The target is phosphoribosyl-ATP pyrophosphohydrolase from Alphaproteobacteria.

Its sequence: MNNDTANVTLASLSDKIVRVSDIYAERFDIDRDDLWHLAKLAEELGELNAAFLSMSGRGRKRGRSEAEISVAVQSEVADLFAHLLLFAQHLDIDIVRALEKKWFAHFCAKEPNSAICNKENTP

Our starting minibinder: GRFEDYLDEYEDKLEEFRDLMDEVEEEARKSGKSISEVLRKSPEFYRLDQELAQLAAKLFQLYAESQ

Computed backbone of the complex, before any changes:
Amino acid sequence: MNNDTANVTLASLSDKIVRVSDIYAERFDIDRDDLWHLAKLAEELGELNAAFLSMSGRGRKRGRSEAEISVAVQSEVADLFAHLLLFAQHLDIDIVRALEKKWFAHFCAKEPNSAICNKENTP
Amino acid sequence: GRFEDYLDEYEDKLEEFRDLMDEVEEEARKSGKSISEVLRKSPEFYRLDQELAQLAAKLFQLYAESQ
Repeated sequence: MNNDTANVTLASLSDKIVRVSDIYAERFDIDRDDLWHLAKLAEELGELNAAFLSMSGRGRKRGRSEAEISVAVQSEVADLFAHLLLFAQHLDIDIVRALEKKWFAHFCAKEPNSAICNKENTP
Repeated sequence: GRFEDYLDEYEDKLEEFRDLMDEVEEEARKSGKSISEVLRKSPEFYRLDQELAQLAAKLFQLYAESQ
């Protein structure tokens, strides 16, 4: 249970993640260009796959507890998400607007009476 | 078993990929070239990317068969 406020927004998370990434990039002199971002996404997805598959039981002979594996999966989900946010900012992508067009508006055009479609003048 | 062997190989290739990225970053810094330019000319990058995709597909198949 986290007692921090629920006022964390995607924008505030993105800003914090960018600041952390800027610190590391400056420290290690990394020019985070297009292919760097794509390569990091591939890396972090691979790490998520490995962590999850080790949780599935067939890899448990590797000496890790279920709790340790669960923490690893949580960490890899966070890593992948952070790199998606970094890439989106790198390309000046408004993720919320993209989700609205691709997911919510599309769904609501097909299901206009769904409760999820009634919150914001969504058609 | 076969699943654990492929998972071990997958983890080894991920480590190779991480090491490659460190080397690419260093080479870009030393040469003044962009990371993208160094990556585009790295046959190891393309090989590792393809091998990781193939290993993931095999692991997913074996995982699905075990459920």

Every structure here, and every gain, loss or lack of change, is computed rather than measured.

We begin with Leu14→Lys in the binder's first helix, where the leucine rests against the target's Gly46 and Glu47. Predicted binding is far weaker, and the variant cannot be placed reliably on the target. A glycine leaves the helix backbone exposed, and a compact nonpolar side chain probably covers it better than a charged one.

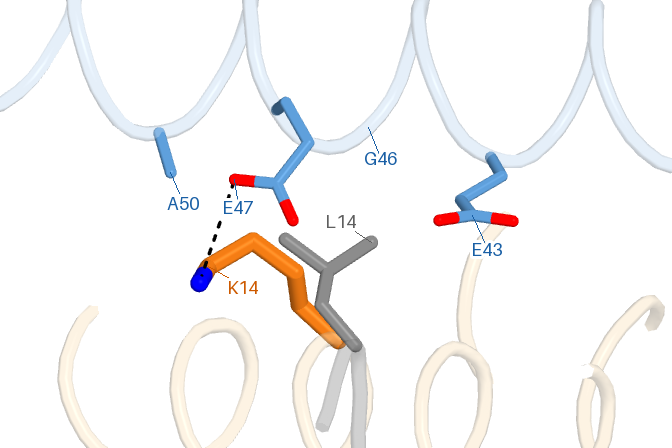
Leu14→Lys, with the old side chain in gray, the new one in orange, and target residues Glu43, Gly46, Glu47 and Ala50 in blue. These views use one predicted model apiece and draw its polar contacts as dashes; the discussion ignores those that don't recur across predictions.

Round two replaces the same leucine, over target Gly46 and Glu47, through Leu14→Trp. This is computed to be unfavorable, again with no dependable binding mode. Being hydrophobic is apparently not enough, and the indole may be too bulky.

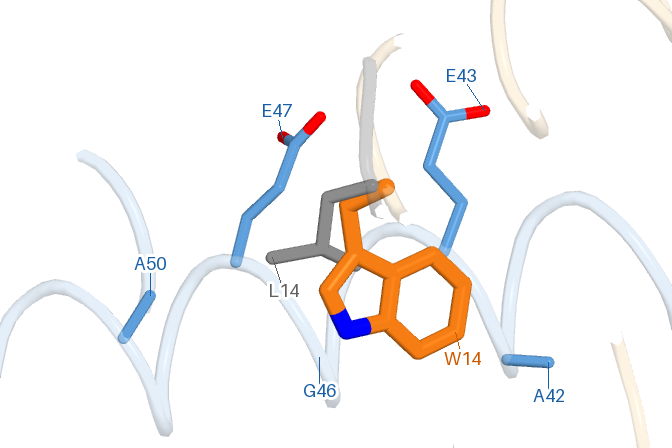
Leu14→Trp beside target Glu43, Gly46 and Glu47.

Round three pairs Glu4→Met with Leu7→Val in the first helix. Glu4 only grazes target Arg58, Gly59 and Arg62, while Leu7 sits against target Ala50, Leu53 and Ser54. Predicted binding is greatly reduced, and the complex is uncertain. Valine may be too short for that patch, though either mutation could be responsible.

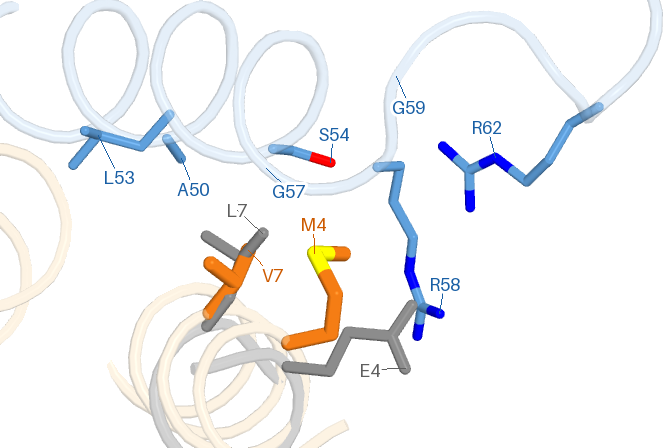
Leu7→Val and Glu4→Met with target Ala50, Leu53, Ser54 and Arg58.

Next comes Tyr10→Met. This first-helix tyrosine lies across target Gly46, Asn49 and Ala50 and hydrogen-bonds to Asn49. Predicted binding is weaker, with no trustworthy structure to inspect. Methionine lacks both the flat ring and the hydroxyl, and either loss could matter.

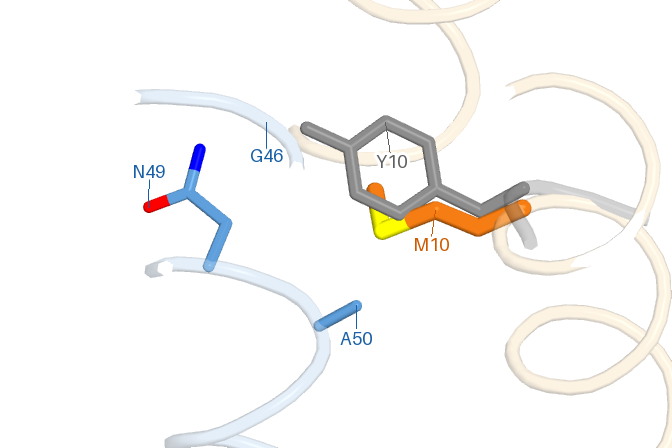
Tyr10→Met over target Gly46, Asn49 and Ala50.

Round five changes that same tyrosine with Tyr10→Trp and adds Ala56→Lys in the third helix, where the alanine just brushes target Asn49. The pair is computed to be highly unfavorable, and no clear placement emerges. Two larger side chains may crowd Asn49. We still hold the starting design.

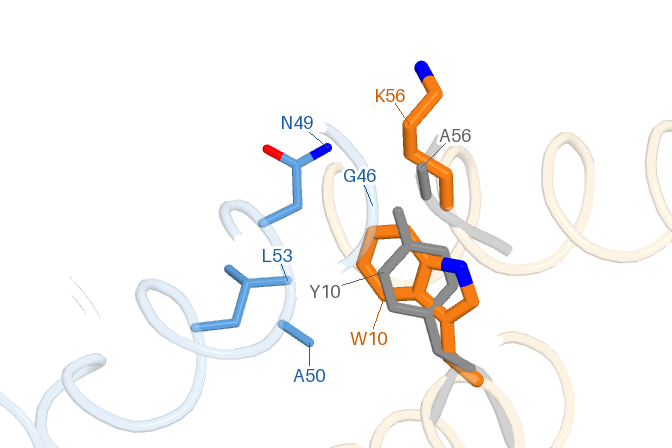
Tyr10→Trp and Ala56→Lys around target Gly46, Asn49, Ala50 and Leu53.

Round six combines Asp22→Arg in the first helix with Arg40→Leu in the second. Asp22 has no lasting contact with the target, and Arg40 scarcely reaches target Leu35. Predicted binding is improved, and both mutations carry forward. Arg22 still has no steady partner, but Leu40 settles against Leu35, and elsewhere binder Glu4 gains a salt bridge to target Arg58. Better burial of Leu35 is a plausible reason, although neither mutation is tested alone.

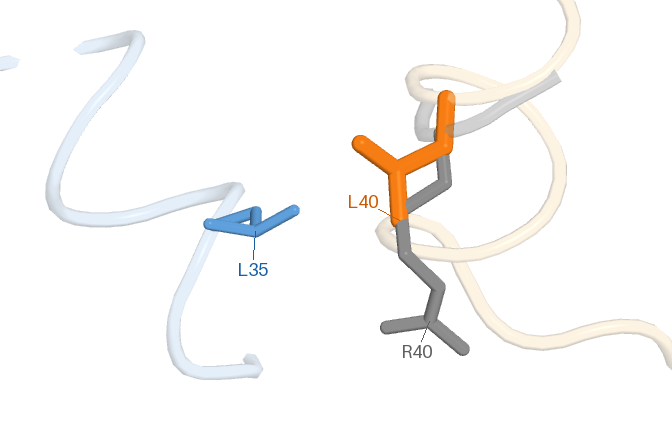
Arg40→Leu next to target Leu35.

On that design, round seven makes Met21→Phe in the first helix and Phe60→Leu in the third. Met21 touches target Ala39, and Phe60 touches target Asn49 and Leu53. Predicted binding is much weaker, and the new contacts cannot be read with confidence. A rigid ring may not fit where methionine bends, or leucine may leave a gap at position 60.

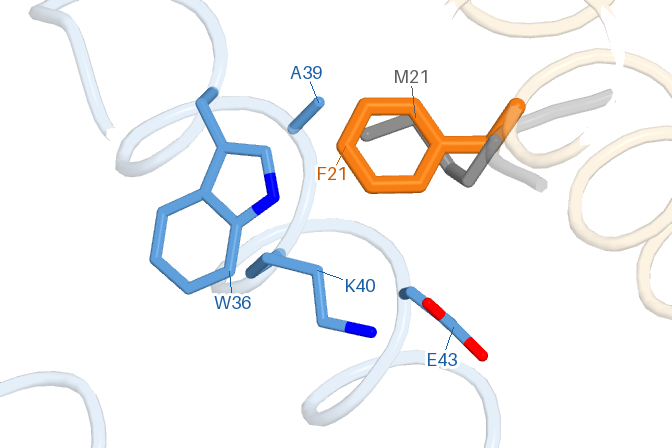
Met21→Phe among target Trp36, Ala39, Lys40 and Glu43.

Round eight is Arg18→Lys, in the first helix. The arginine leans on target Glu43 and forms a salt bridge with target Glu47. Predicted binding is essentially unchanged. Lysine keeps both interactions, suggesting that either positive side chain serves, while binder Glu4 loses its bridge to target Arg58. The best design so far keeps arginine.

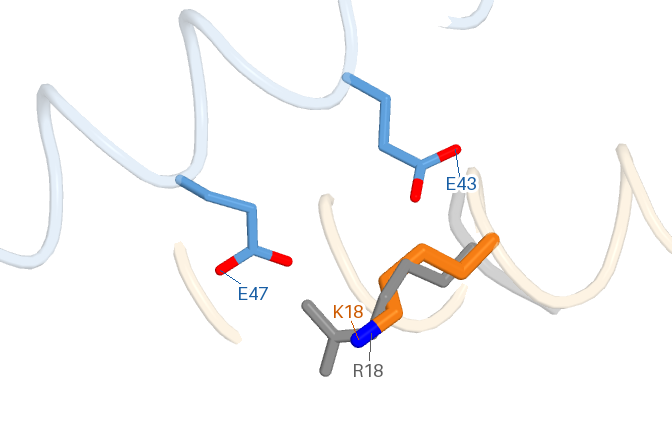
Arg18→Lys facing target Glu43 and Glu47.

In round nine we have Arg29→Asn and Tyr63→Trp. Arg29, in the first helix, contacts target Asp29, and Tyr63, in the third, covers target Phe52, Leu53 and Ser56. Together they are computed to be unfavorable, and both are dropped. The new residues touch the same partners as the old, so the contacts do not explain the loss.

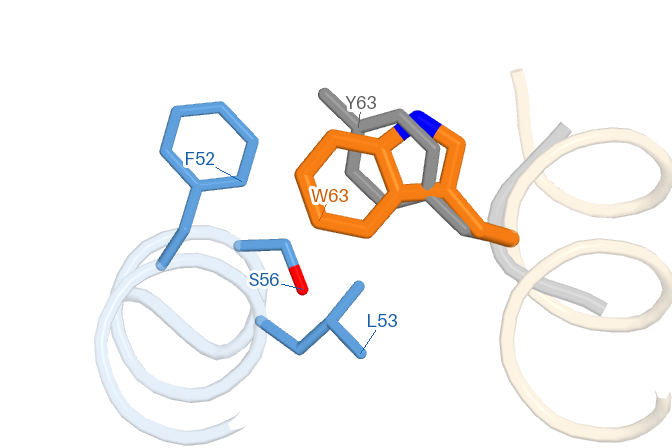
Tyr63→Trp against target Phe52, Leu53 and Ser56.

Round ten, Phe60→Tyr, adds a hydroxyl to the ring that meets target Asn49 and Leu53. Predicted binding stays about the same, so phenylalanine remains. The tyrosine touches and hydrogen-bonds to Asn49 but gives up Leu53, and the bridge from binder Glu4 to target Arg58 disappears. These gains and losses may cancel.

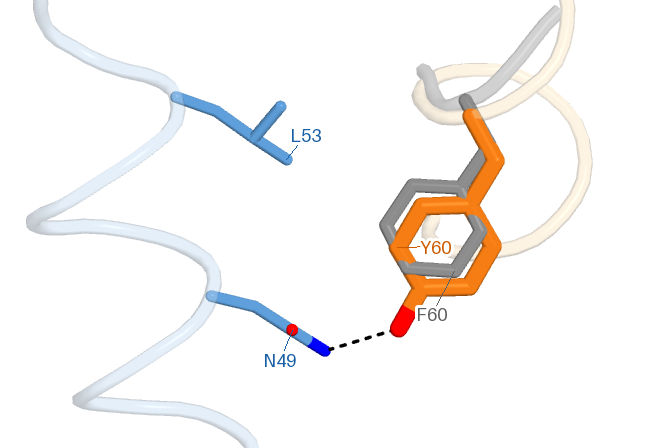
Phe60→Tyr near target Asn49 and Leu53.

Round eleven brings Asp49→Tyr in the binder's third helix, where the aspartate makes no consistent target contact. Predicted binding is stronger, making this the best design so far. Tyr49 reaches target Ala42, so the larger aromatic side chain probably extends the interface over a small nonpolar surface.

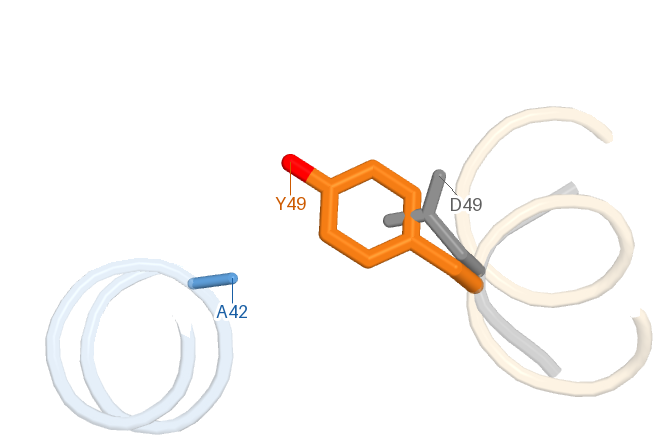
Asp49→Tyr with target Ala42.

Round twelve introduces Ser34→His in a binder loop and Leu39→His in the second helix. The serine has only glancing contact with target Asp33, while the leucine presses on target Leu35. Predicted binding is sharply reduced, leaving no reliable arrangement of the chains. Polar histidine probably suits Leu35 poorly, but the loop mutation may contribute too. Neither is kept.

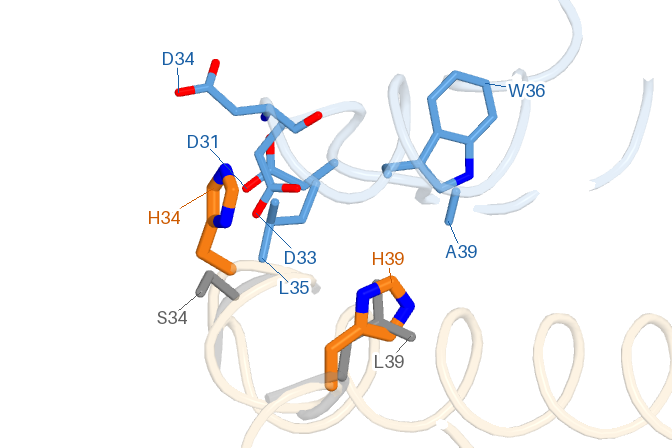
Leu39→His and Ser34→His, laid onto the earlier design's pose, near target Asp33, Leu35 and Trp36.

Round thirteen tries Arg18→Lys with binder Tyr49 in place, the arginine still meeting target Glu43 and Glu47. The mutation is computed to be roughly neutral and is not adopted. Lysine preserves the Glu43 contact and the Glu47 salt bridge, which likely explains the tolerance.

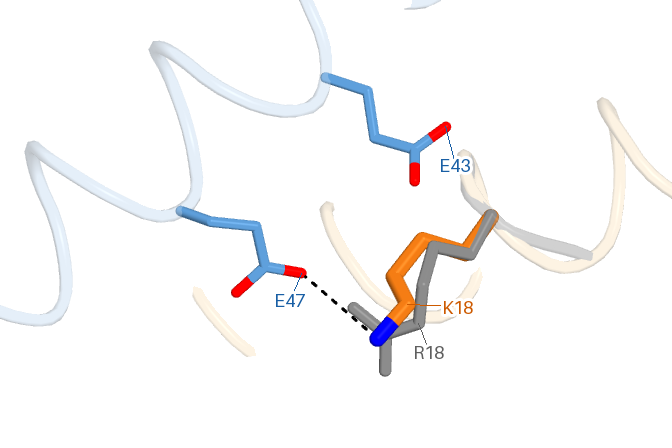
Arg18→Lys beside target Glu43 and Glu47.

Round fourteen joins Leu7→Phe with Phe60→Tyr. At this point Leu7 contacts target Leu53 and Ser54, and Phe60 contacts target Asn49. The combination is computed to be favorable, and both mutations enter the best design so far. Phe7 spans target Ala50, Leu53 and Ser54, while Tyr60 hydrogen-bonds to Asn49 and also touches Leu53. Elsewhere, binder Phe3 picks up target Gly57, and binder Phe17 loses target Ala39. Since Tyr60 alone is neutral on an earlier design, fuller packing by Phe7 is a tempting explanation, but the two may work together.

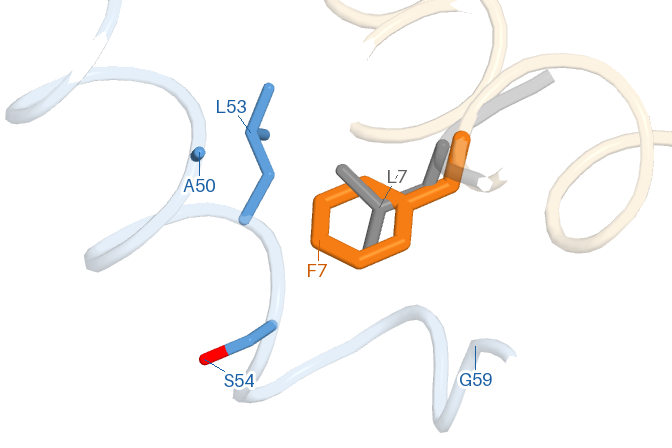
Leu7→Phe over target Ala50, Leu53 and Ser54.

Round fifteen is Ile35→Thr in the second helix. The isoleucine lies against target Asp31 and Trp36, and its backbone hydrogen-bonds to target Asp33. Predicted binding is about unchanged, and isoleucine stays. Threonine retains those contacts and adds hydrogen bonding to Asp31, perhaps offsetting its smaller nonpolar surface. Meanwhile binder Glu4 gains contact with target Arg58, and binder Tyr60 loses target Leu53.

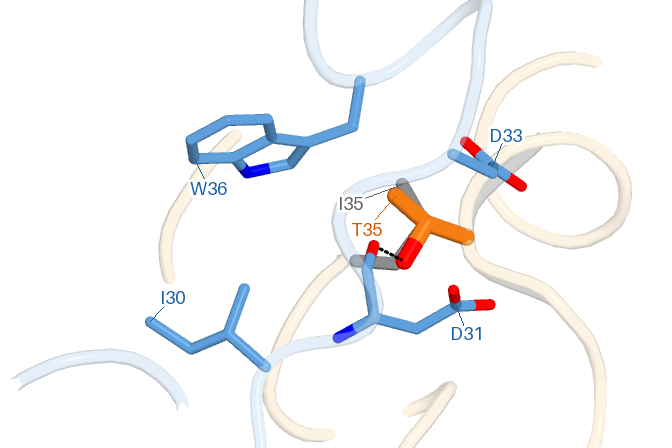
Ile35→Thr among target Ile30, Asp31, Asp33 and Trp36.

Round sixteen applies Arg18→Lys to the current design, where arginine again touches target Glu43 and pairs with Glu47. There is little change in predicted binding, so arginine is retained. Lysine keeps the salt bridge and lies along both glutamates, suggesting that charge matters more here than exact shape.

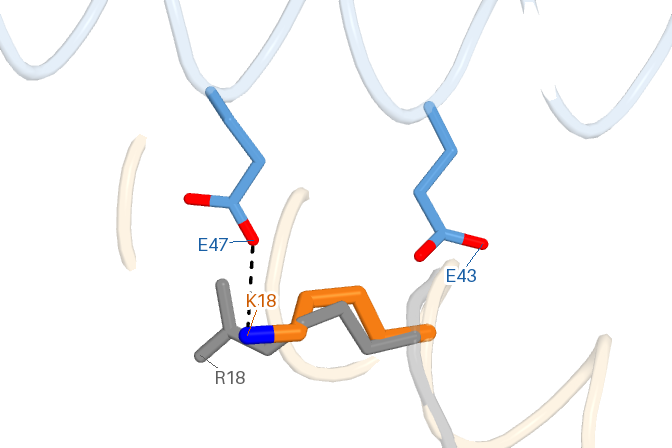
Arg18→Lys with target Glu43 and Glu47.

Round seventeen makes Glu11→Ala in the first helix. This glutamate forms a salt bridge with target Arg62 in the starting design but now has no steady partner. Predicted binding is far weaker, and the mutation is discarded. Alanine has no steady partner either. Binder Phe3 shifts from target Gly57 to Arg58, binder Glu4 bridges to that arginine, and binder Tyr60 loses target Leu53. These shifts do not readily explain so large a loss, though longer-range attraction to the target's arginine-rich loop may be involved.

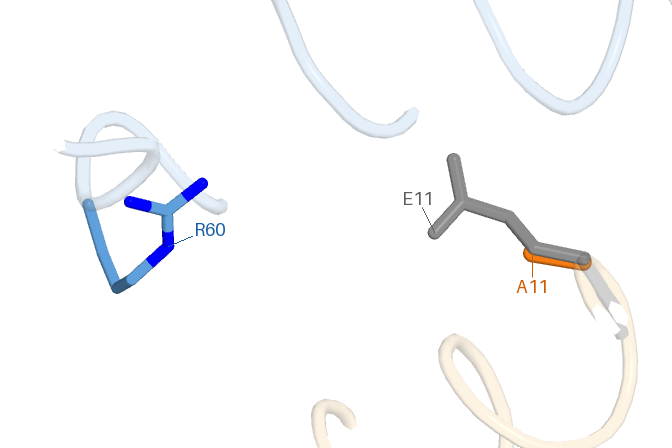
Glu11→Ala near target Arg60.

Round eighteen couples Glu25→Asp with Ile35→Val. Glu25, in the first helix, touches target Ile30 and Trp36 and hydrogen-bonds to the latter, while Ile35 meets target Asp31, Asp33 and Trp36. Predicted binding is reduced, and neither is kept. Asp25 holds the hydrogen bond but loses the packing. Val35 keeps its packing, with its backbone hydrogen bond moving from Asp33 to Asp31. Shortening both side chains may loosen the fit around Trp36.

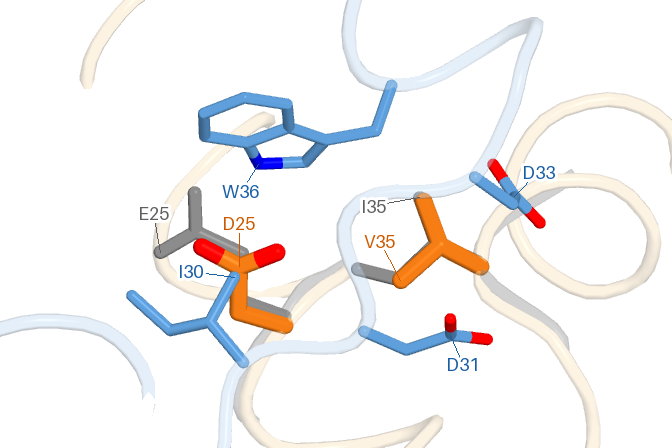
Ile35→Val and Glu25→Asp around target Ile30, Asp31, Asp33 and Trp36.

The best design overall therefore comes from round fourteen, carrying Leu7→Phe, Asp22→Arg, Arg40→Leu, Asp49→Tyr and Phe60→Tyr. Its modelled interface is confident, and its predicted binding is far stronger than at the start.

Here is its sequence: GRFEDYFDEYEDKLEEFRDLMREVEEEARKSGKSISEVLLKSPEFYRLYQELAQLAAKLYQLYAESQ

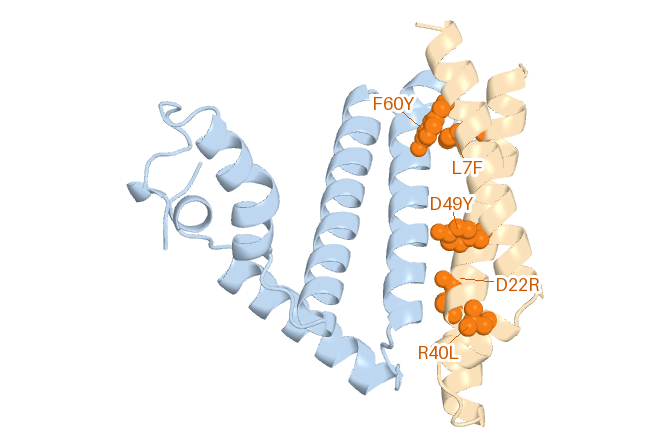
The whole final complex, with the target in pale blue, the binder in pale orange, and side chains that differ from the start as orange spheres.

So what does this target want? The predictions favor well-fitted nonpolar and aromatic side chains along its helical face from Ala39 to Ser56. On the binder, that means Phe3, Phe7, Tyr10, Leu14, Phe17 and Met21 in the first helix, and Tyr49, Leu59, Tyr60 and Tyr63 in the third, with Tyr10 and Tyr60 hydrogen-bonding to target Asn49. They also favor binder leucines 39 and 40 around target Leu35, next to binder Ser36, which hydrogen-bonds to target Asp33. Near target Trp36, the binder is modelled to do well with Glu25 and either isoleucine or threonine at 35. Arginine or lysine at binder position 18 can pair with target Glu47, and binder Glu11 is worth keeping even without a steady contact.

The predictions argue against lysine or tryptophan at binder position 14, methionine at 10 and alanine at 11. More tentatively, because those mutations come in pairs, they discourage shrinking positions 7, 25, 35 or 60 to Val, Asp, Val or Leu respectively, enlarging 10, 21, 56 or 63, and putting histidine at 39.